Editing a minibinder against a DUF503 protein

The target is a DUF503 domain-containing protein from Actinomycetota.

Target sequence: MVLGLLELELHLPYCNSLKSKRKIVKSIIHKVRNRYNVSISEMDNNDLWQRTLIGISCVSKTENNVKNLFEKIEKEIFDTHLVNKIDKKISIFDSRI

Starting binder: DEDLLEEQLRRLNELIKKFGFKDIDELEEDVDEASLQEIINEMFLLYAKARRAKDKESYEKEMKKFNKARERFVKLIEKAQKKKKQ

The two are predicted to dock like this:
């Protein structure tokens, strides 16, 4: 099995309160969780209105399956037009080692 | 740290072998694949979150959730082991 971890640091340019940030982030998390067999969470609970770090973990048979799934999830997140990518990190682990 | 996540993945494989399964593919013959993937996904995200914790309280909170998910994983293996021996 191959384990992937996607970490997305996001900018929320239209967010003007912590309440608004939590609503946007929660909406993204629920949308992804409902559509994909992944675990997804906010990784850092900071008080910045326009910054968040989202983590996504996925186990699959191949590295290509993980990468393709992460590409689909990223497209869905950014097609909301509510967030911009600041940074992206993908870590891949193979259990056969 | 990525090395620690890789070590947790190795420990997961060792746990599968400890209960008499050759690998994850053999375990999947007796356990629902989607349920197994869900627990593994959860365990690793919780561990990654714990590694980012800024203080001991936050670290212990996430590790408590990780350990609960690991217990659920062990229960699935034990159930599969009993089924295999029937």
């Amino acid at each position: 099995m191959v384990l992937g971890l996607l970490e997305l640091e996001l900018h929320l340019p239209y967010c003007n309160s912590l309440k608004s940030k939590r609503k946007i982030v929660k909406s993204i998390i629920h949308k992804v969780r409902n559509r994909y067999n992944v675990s997804i969470s906010e990784m850092d609970n900071n008080d910045l209105w326009q910054r968040t770090l989202i983590g996504i973990s996925c186990v699959s048979k191949t590295e290509n399956n993980v990468k393709n799934l992460f590409e689909k999830i990223e497209k869905e997140i950014f097609d909301t037009h509510l967030v911009n990518k600041i940074d992206k990190k993908i870590s891949i682990f193979d259990s056969r080692i | 740290d990525e090395d620690l996540l890789e070590e947790q993945l190795r420990r997961l494989n060792e746990l599968i072998k400890k209960f008499g399964f050759k690998d994850i593919d053999e375990l999947e013959e007796d356990v629902d694949e989607a349920s197994l993937q869900e627990i593994i996904n959860e365990m690793f995200l919780l561990y990654a979150k714990a590694r980012r914790a800024k203080d001991k309280e936050s670290y212990e909170k996430e590790m408590k959730k990780f350990n609960k998910a690991r217990e659920r994983f062990v229960k699935l293996i034990e159930k599969a082991q009993k089924k295999k021996k029937q």

All structures and binding outcomes here are predictions, untested by experiment.

Problem: How does Ala48Leu, in binder helix 3, affect the starting design?

Solution: Computed binding goes down. Leucine keeps alanine's contact with target Leu5 and reaches Met43, but binder Leu45, Lys49 and Arg52 each lose a contact. The extra bulk may disturb these neighbours, and alanine stays.

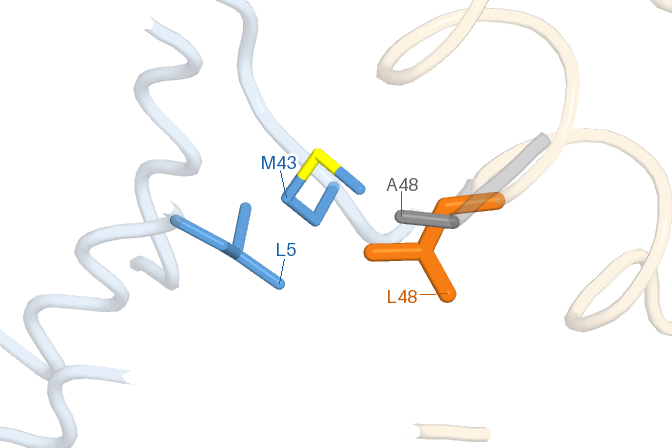
Ala48Leu beside target Leu5 and Met43, with the old side chain gray, the new one orange and target residues blue. Here and below, any dashes link polar atoms that lie close in one sampled model; the text counts only contacts that most of the models share.

Problem: What does Leu5Ile do in binder helix 1?

Solution: It comes out ahead in the prediction and becomes the working design. Both hydrophobic side chains rest against target Phe93, so the contacts do not explain the gain.

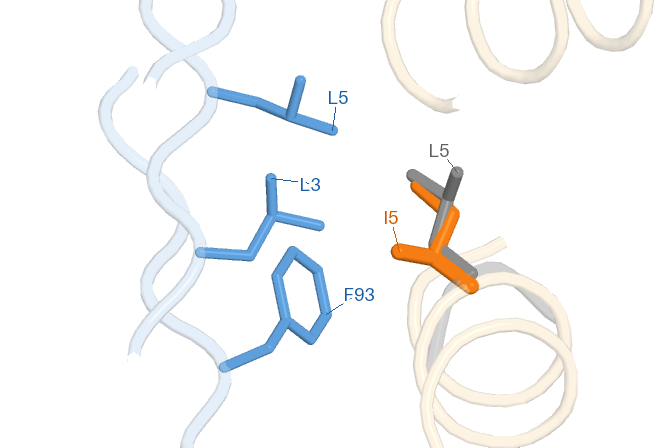
Leu5Ile with target Leu3, Leu5 and Phe93.

Problem: How does Ile5Val + Glu42Lys + Arg52Pro + Lys54Arg compare with the working design?

Solution: Computed binding drops sharply, and the variant is discarded. Binder Arg52 had formed a salt bridge with target Glu7 and touched Met43 and Leu53. Proline does neither and, lacking a backbone NH, may also disrupt helix 3.

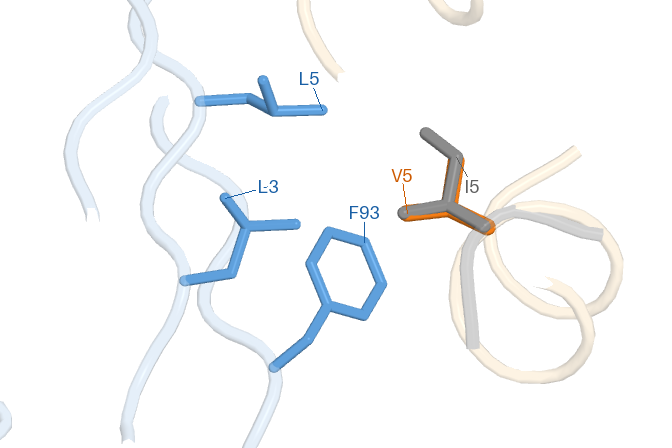
Ile5Val near target Leu3, Leu5 and Phe93.

Problem: What follows from Leu12Ala + Gln37Asn + Glu38Asp + Asn41Val, in helices 1 and 3?

Solution: A much weaker binder is expected, so none is kept. Binder Ala12 no longer reaches target Met1, and the shorter amide at 37 loses its hydrogen bond to target Asn37. Nonpolar valine cannot reproduce binder Asn41's side-chain bonds to the target backbone at Asn37 and Val59. Any of these losses could contribute.

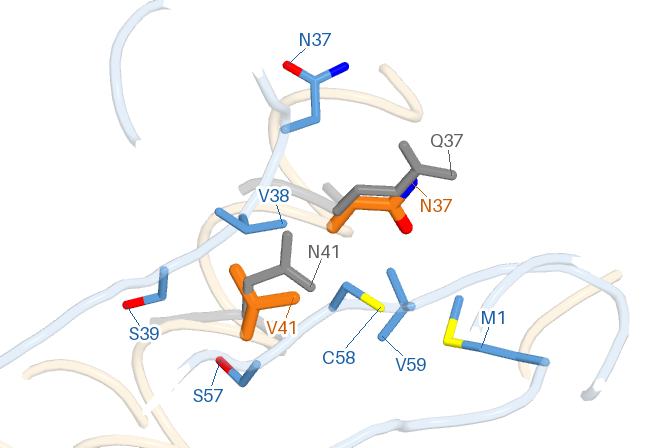
Asn41Val and Gln37Asn with target Asn37, Ser39, Ser57, Cys58 and Val59.

Problem: How does Ile5Lys + Glu33Arg + Ala48Arg + Arg52Lys fare?

Solution: It is far less likely to bind, by the model, and is dropped. No reliable placement emerges. One possible cause is putting charges at binder positions 5 and 48, which faced the target's hydrophobic Phe93 and Leu5.

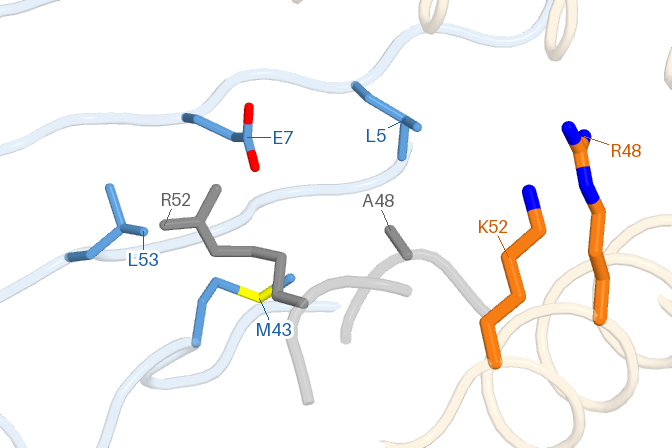
Ala48Arg and Arg52Lys, overlaid on the earlier pose, with target Leu5, Glu7, Met43 and Leu53.

Problem: What about Ile5Trp + Asn13Gln + Phe44Tyr + Arg52Asn?

Solution: This variant falls far behind in the prediction and is set aside, with its new contacts uncertain. It enlarges residues that met target Phe93, Ser95 and Leu3, while neutral asparagine cannot replace arginine's salt bridge to target Glu7.

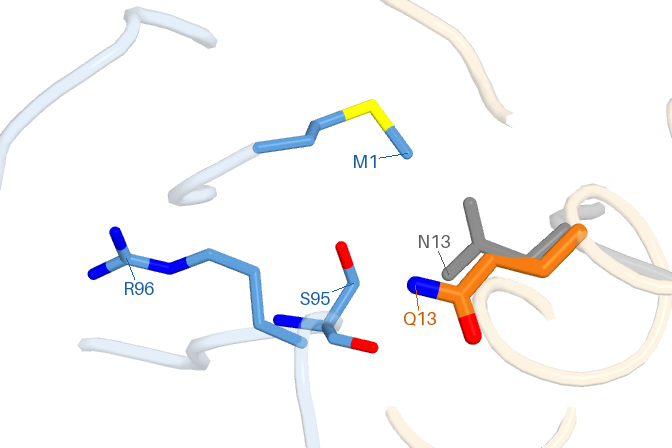
Asn13Gln, overlaid on the earlier pose, near target Met1, Ser95 and Arg96.

Problem: What happens with Glu28Asp + Glu42Lys + Phe44Trp + Lys49His, in helices 2 and 3?

Solution: Computed binding falls steeply, and the working design stands. The modelled arrangement is unreliable, but tryptophan might crowd the site at target Leu3, and shorter side chains might miss target Lys61 and the Glu42 backbone.

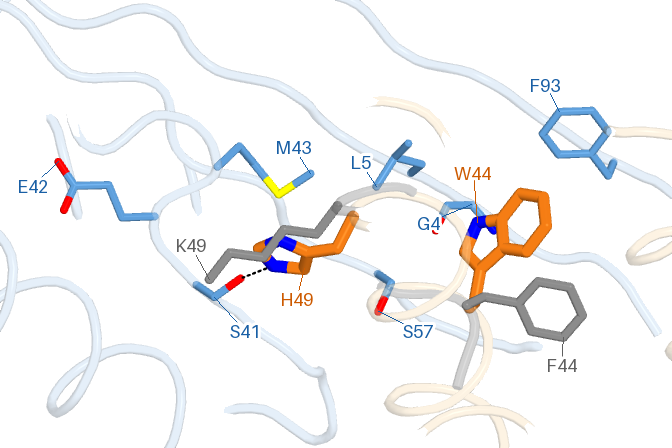
Phe44Trp and Lys49His with target Leu5, Ser41, Glu42, Met43 and Ser57.

Problem: Where does Glu2Tyr + Ile40Glu + Ala48Leu + Lys54Tyr land?

Solution: Far behind in the prediction, so it is not adopted. Binder Tyr2 gains a hydrogen bond to target Glu7, but binder Glu40 puts a charge against hydrophobic target Val59. That mismatch may add to the cost of Ala48Leu seen earlier.

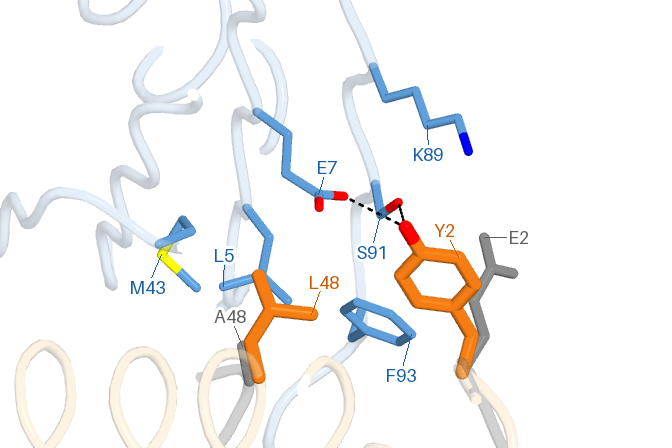
Glu2Tyr and Ala48Leu with target Leu5, Glu7, Met43, Ser91 and Phe93.

Problem: What does the charge reversal Glu6Lys do in helix 1?

Solution: Computed binding is about the same, and the edit is not kept. Either side chain lies against target Phe93, suggesting that the carbon stem matters more than the charge.

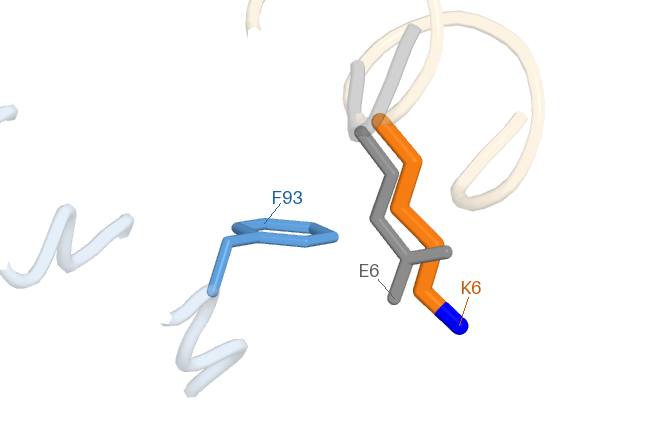
Glu6Lys beside target Phe93.

Problem: How does Glu2Asp, near the start of helix 1, compare?

Solution: It comes out roughly level in the prediction, and glutamate stays. The shorter acid still touches target Phe93.

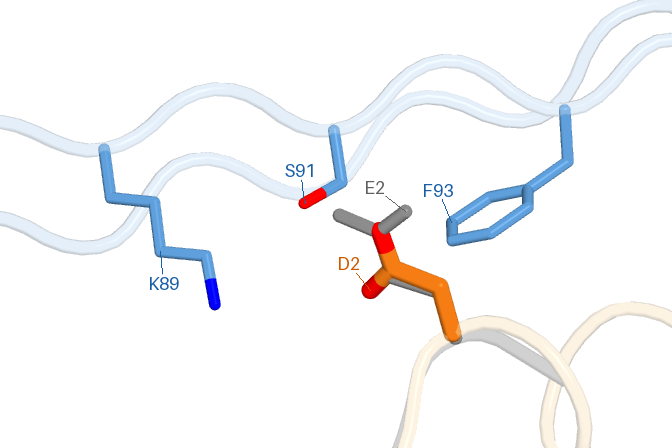
Glu2Asp with target Lys89, Ser91 and Phe93.

Problem: What results from Glu6Lys + Ile24Leu + Asn41Ala + Phe44Leu, across helices 1 to 3?

Solution: The variant is expected to be a stronger binder and becomes the working design. Binder Lys6, Leu9 and Arg10 now reach target Ile97, while Leu24 adds target Ser95 and Leu44 adds target Ser57. Binder Ala41 gives up asparagine's side-chain hydrogen bonds but keeps its backbone bond to target Ser57. Smaller residues at 41 and 44 may let the binder settle more snugly, though no single edit can be credited.

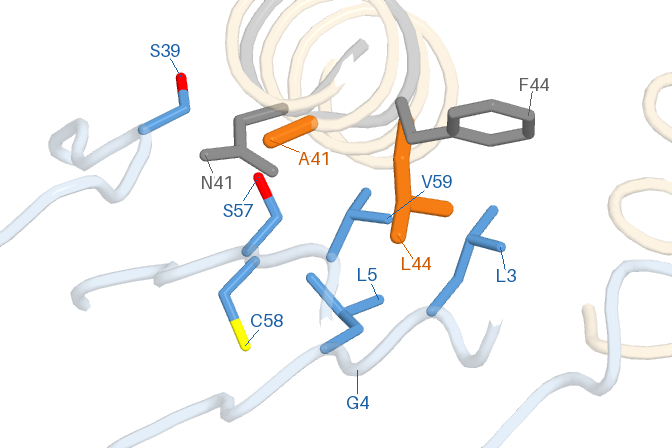
Asn41Ala and Phe44Leu with target Leu3, Ser57, Cys58 and Val59.

Problem: How does Asn13Met + Leu24Phe + Ala34Met + Lys49Arg perform?

Solution: By the model it is much less likely to bind, and it is dropped. Methionine cannot make binder Asn13's hydrogen bonds to the target backbone at Ser95 and Ile97. Phenylalanine loses contact with target Met1 and Ser95, and arginine loses lysine's bond to target Ser41.

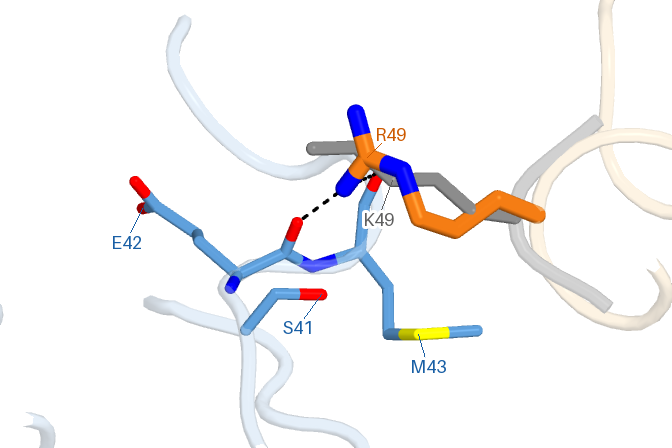
Lys49Arg with target Ser41, Glu42 and Met43.

Problem: What is the effect of Glu2Asp + Lys6Tyr + Ala41Lys + Leu45Ile?

Solution: Computed binding plunges, and the edits are discarded. The variant cannot be placed with confidence. Lysine may not fit where alanine sat close to target Ser57 and Cys58, and isoleucine's branching may spoil leucine's broad fit on the target strands.

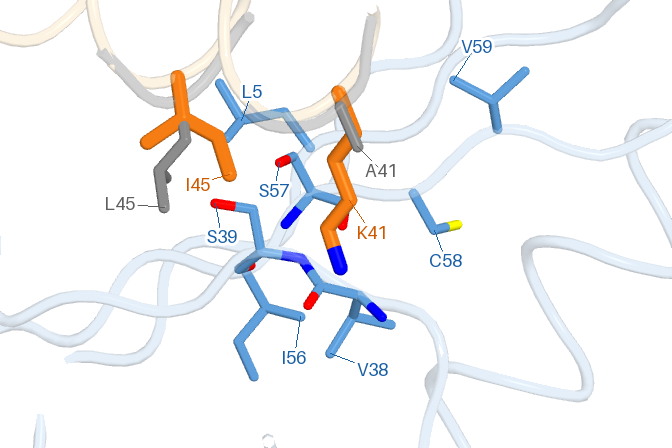
Leu45Ile and Ala41Lys, overlaid on the earlier pose, with target Ser39, Ile56, Ser57 and Cys58.

Problem: How about Asp25Leu + Leu36Trp + Leu44Thr + Arg52Phe, in helices 2 and 3?

Solution: It trails the working design badly in the prediction and is not kept. Phenylalanine still touches target Met43 and Leu53 but cannot pair with Glu7. Binder Asp25's hydrogen bond to the target Met1 backbone disappears, threonine misses target Ser57, and helix 1 loses packing against target Ile97.

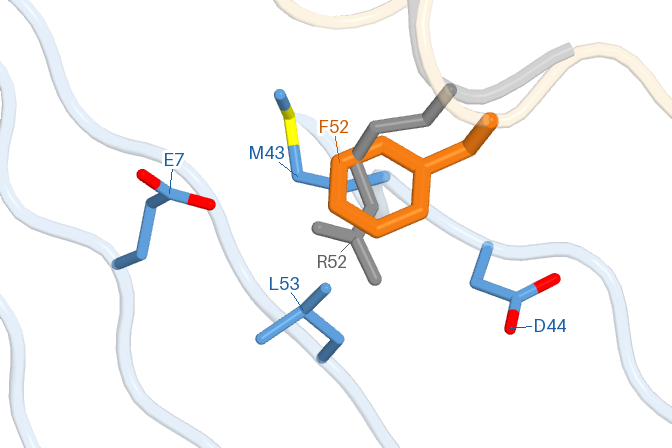
Arg52Phe with target Glu7, Met43, Asp44 and Leu53.

Problem: What does Ser58Lys do in helix 4?

Solution: Computed binding barely moves, and serine stays. Neither residue makes a lasting contact with the target, which probably explains the indifference.

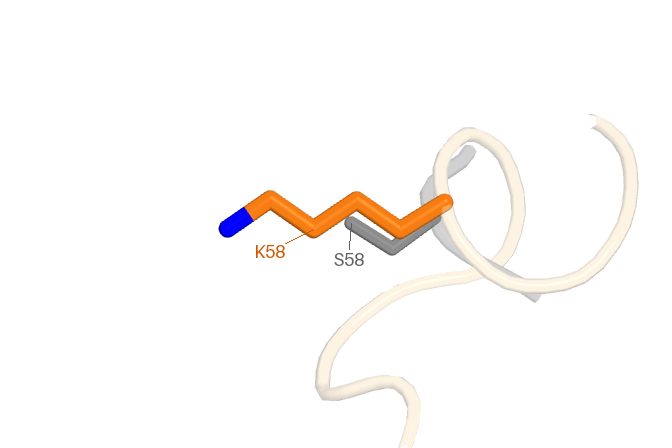
Ser58Lys, with no target residue near enough to draw.

Problem: What comes of Arg10Trp + Leu36Gly + Gln37Leu + Leu45Gln?

Solution: It is expected to be a far weaker binder and is set aside. Without a trustworthy structure, the reasons are tentative: glycine may loosen helix 3, and polar glutamine may suit the patch around target Met43 and Gly55 poorly.

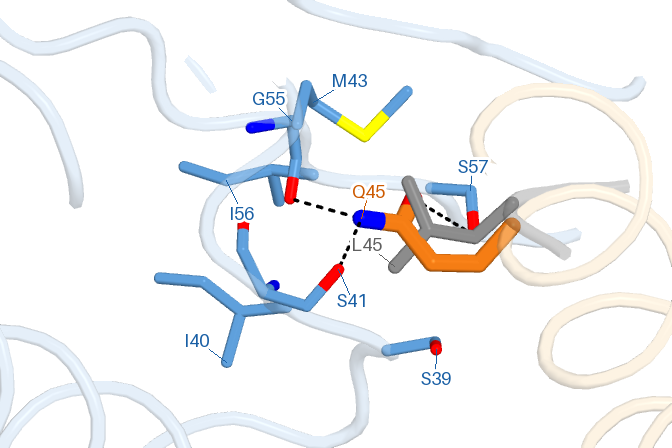
Leu45Gln with target Ser39, Ser41, Met43, Gly55 and Ser57.

Problem: How does Asp25Leu + Ile40Trp + Glu42Gln + Lys49Tyr compare?

Solution: The model makes it far less likely to bind, so the working design remains. Its position on the target is unresolved. Tryptophan may be too large beside target Leu3 and Val59, and the edits at 25 and 49 replace hydrogen-bonding partners of target Met1, Ser41 and Glu42.

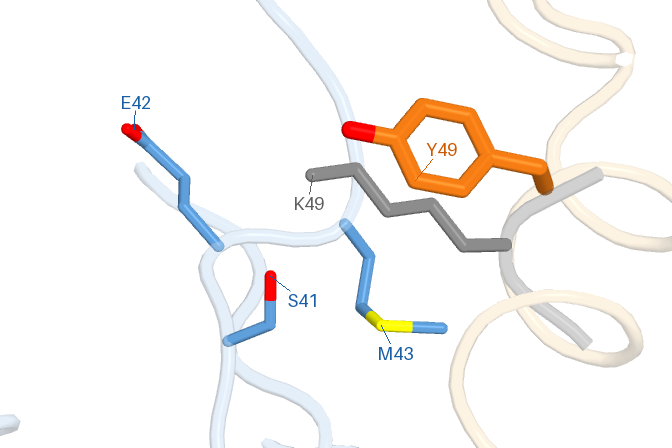
Lys49Tyr, overlaid on the earlier pose, with target Ser41, Glu42 and Met43.

Problem: What happens with Leu9Gln + Leu36Phe + Glu38Arg + Ala48Leu?

Solution: Computed binding goes down sharply, and the variant is dropped. Binder Gln9 gains a hydrogen bond to the target Phe93 backbone, but binder positions 6, 9 and 10 all lose target Ile97. Leucine at 48 again reaches target Met43 and may share the blame.

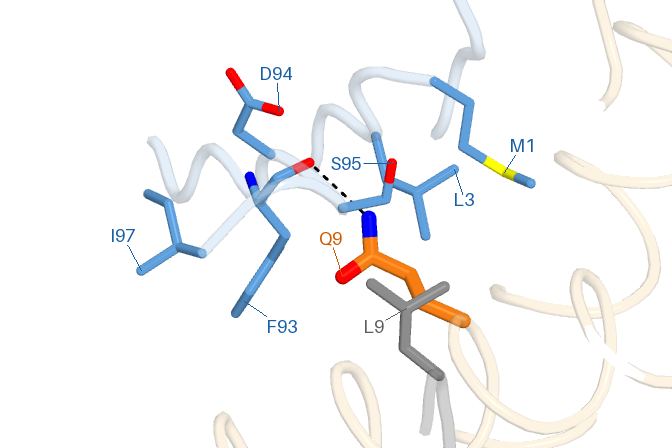
Leu9Gln with target Leu3, Phe93, Ser95 and Ile97.

The best design in these predictions carries Leu5Ile + Glu6Lys + Ile24Leu + Asn41Ala + Phe44Leu. It comes out ahead of the start, with a confidently modelled interface.

Final binder: DEDLIKEQLRRLNELIKKFGFKDLDELEEDVDEASLQEIIAEMLLLYAKARRAKDKESYEKEMKKFNKARERFVKLIEKAQKKKKQ

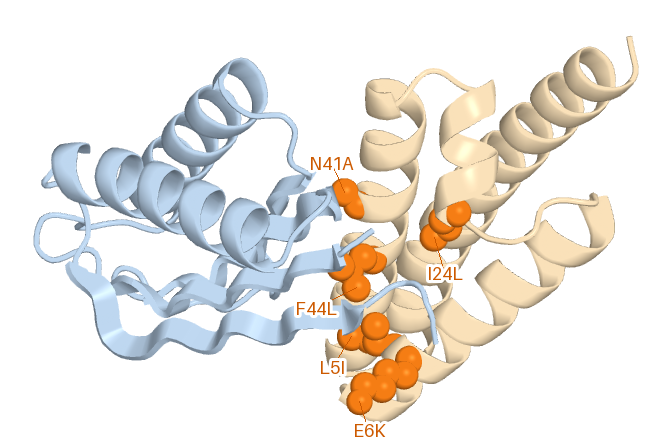
The final complex, with the target pale blue, the binder pale orange and side chains that differ from the start as orange spheres.

The predictions favor a binder whose helix 3 lies closely along the target's strands, with small alanines at 41 and 48 and aliphatic Ile40, Leu44 and Leu45 covering target Leu3, Val59 and Met43. Further along, binder Lys49 supplies hydrogen bonds and Arg52 pairs with target Glu7.

On helix 1 they favor isoleucine at 5 against target Phe93, carbon-rich side chains at 6, 9 and 10 around target Ile97, and Asn13 bonding to the target backbone. On helix 2, Leu24 and Asp25 hold target Met1. Binder position 6 tolerates either charge.

Variants with extra bulk at 40, 41 or 48, charges at 5 or 40, or no arginine at 52 fare poorly in the model. Of these warnings, only leucine at 48 is tested alone; the rest are inferred from combined edits.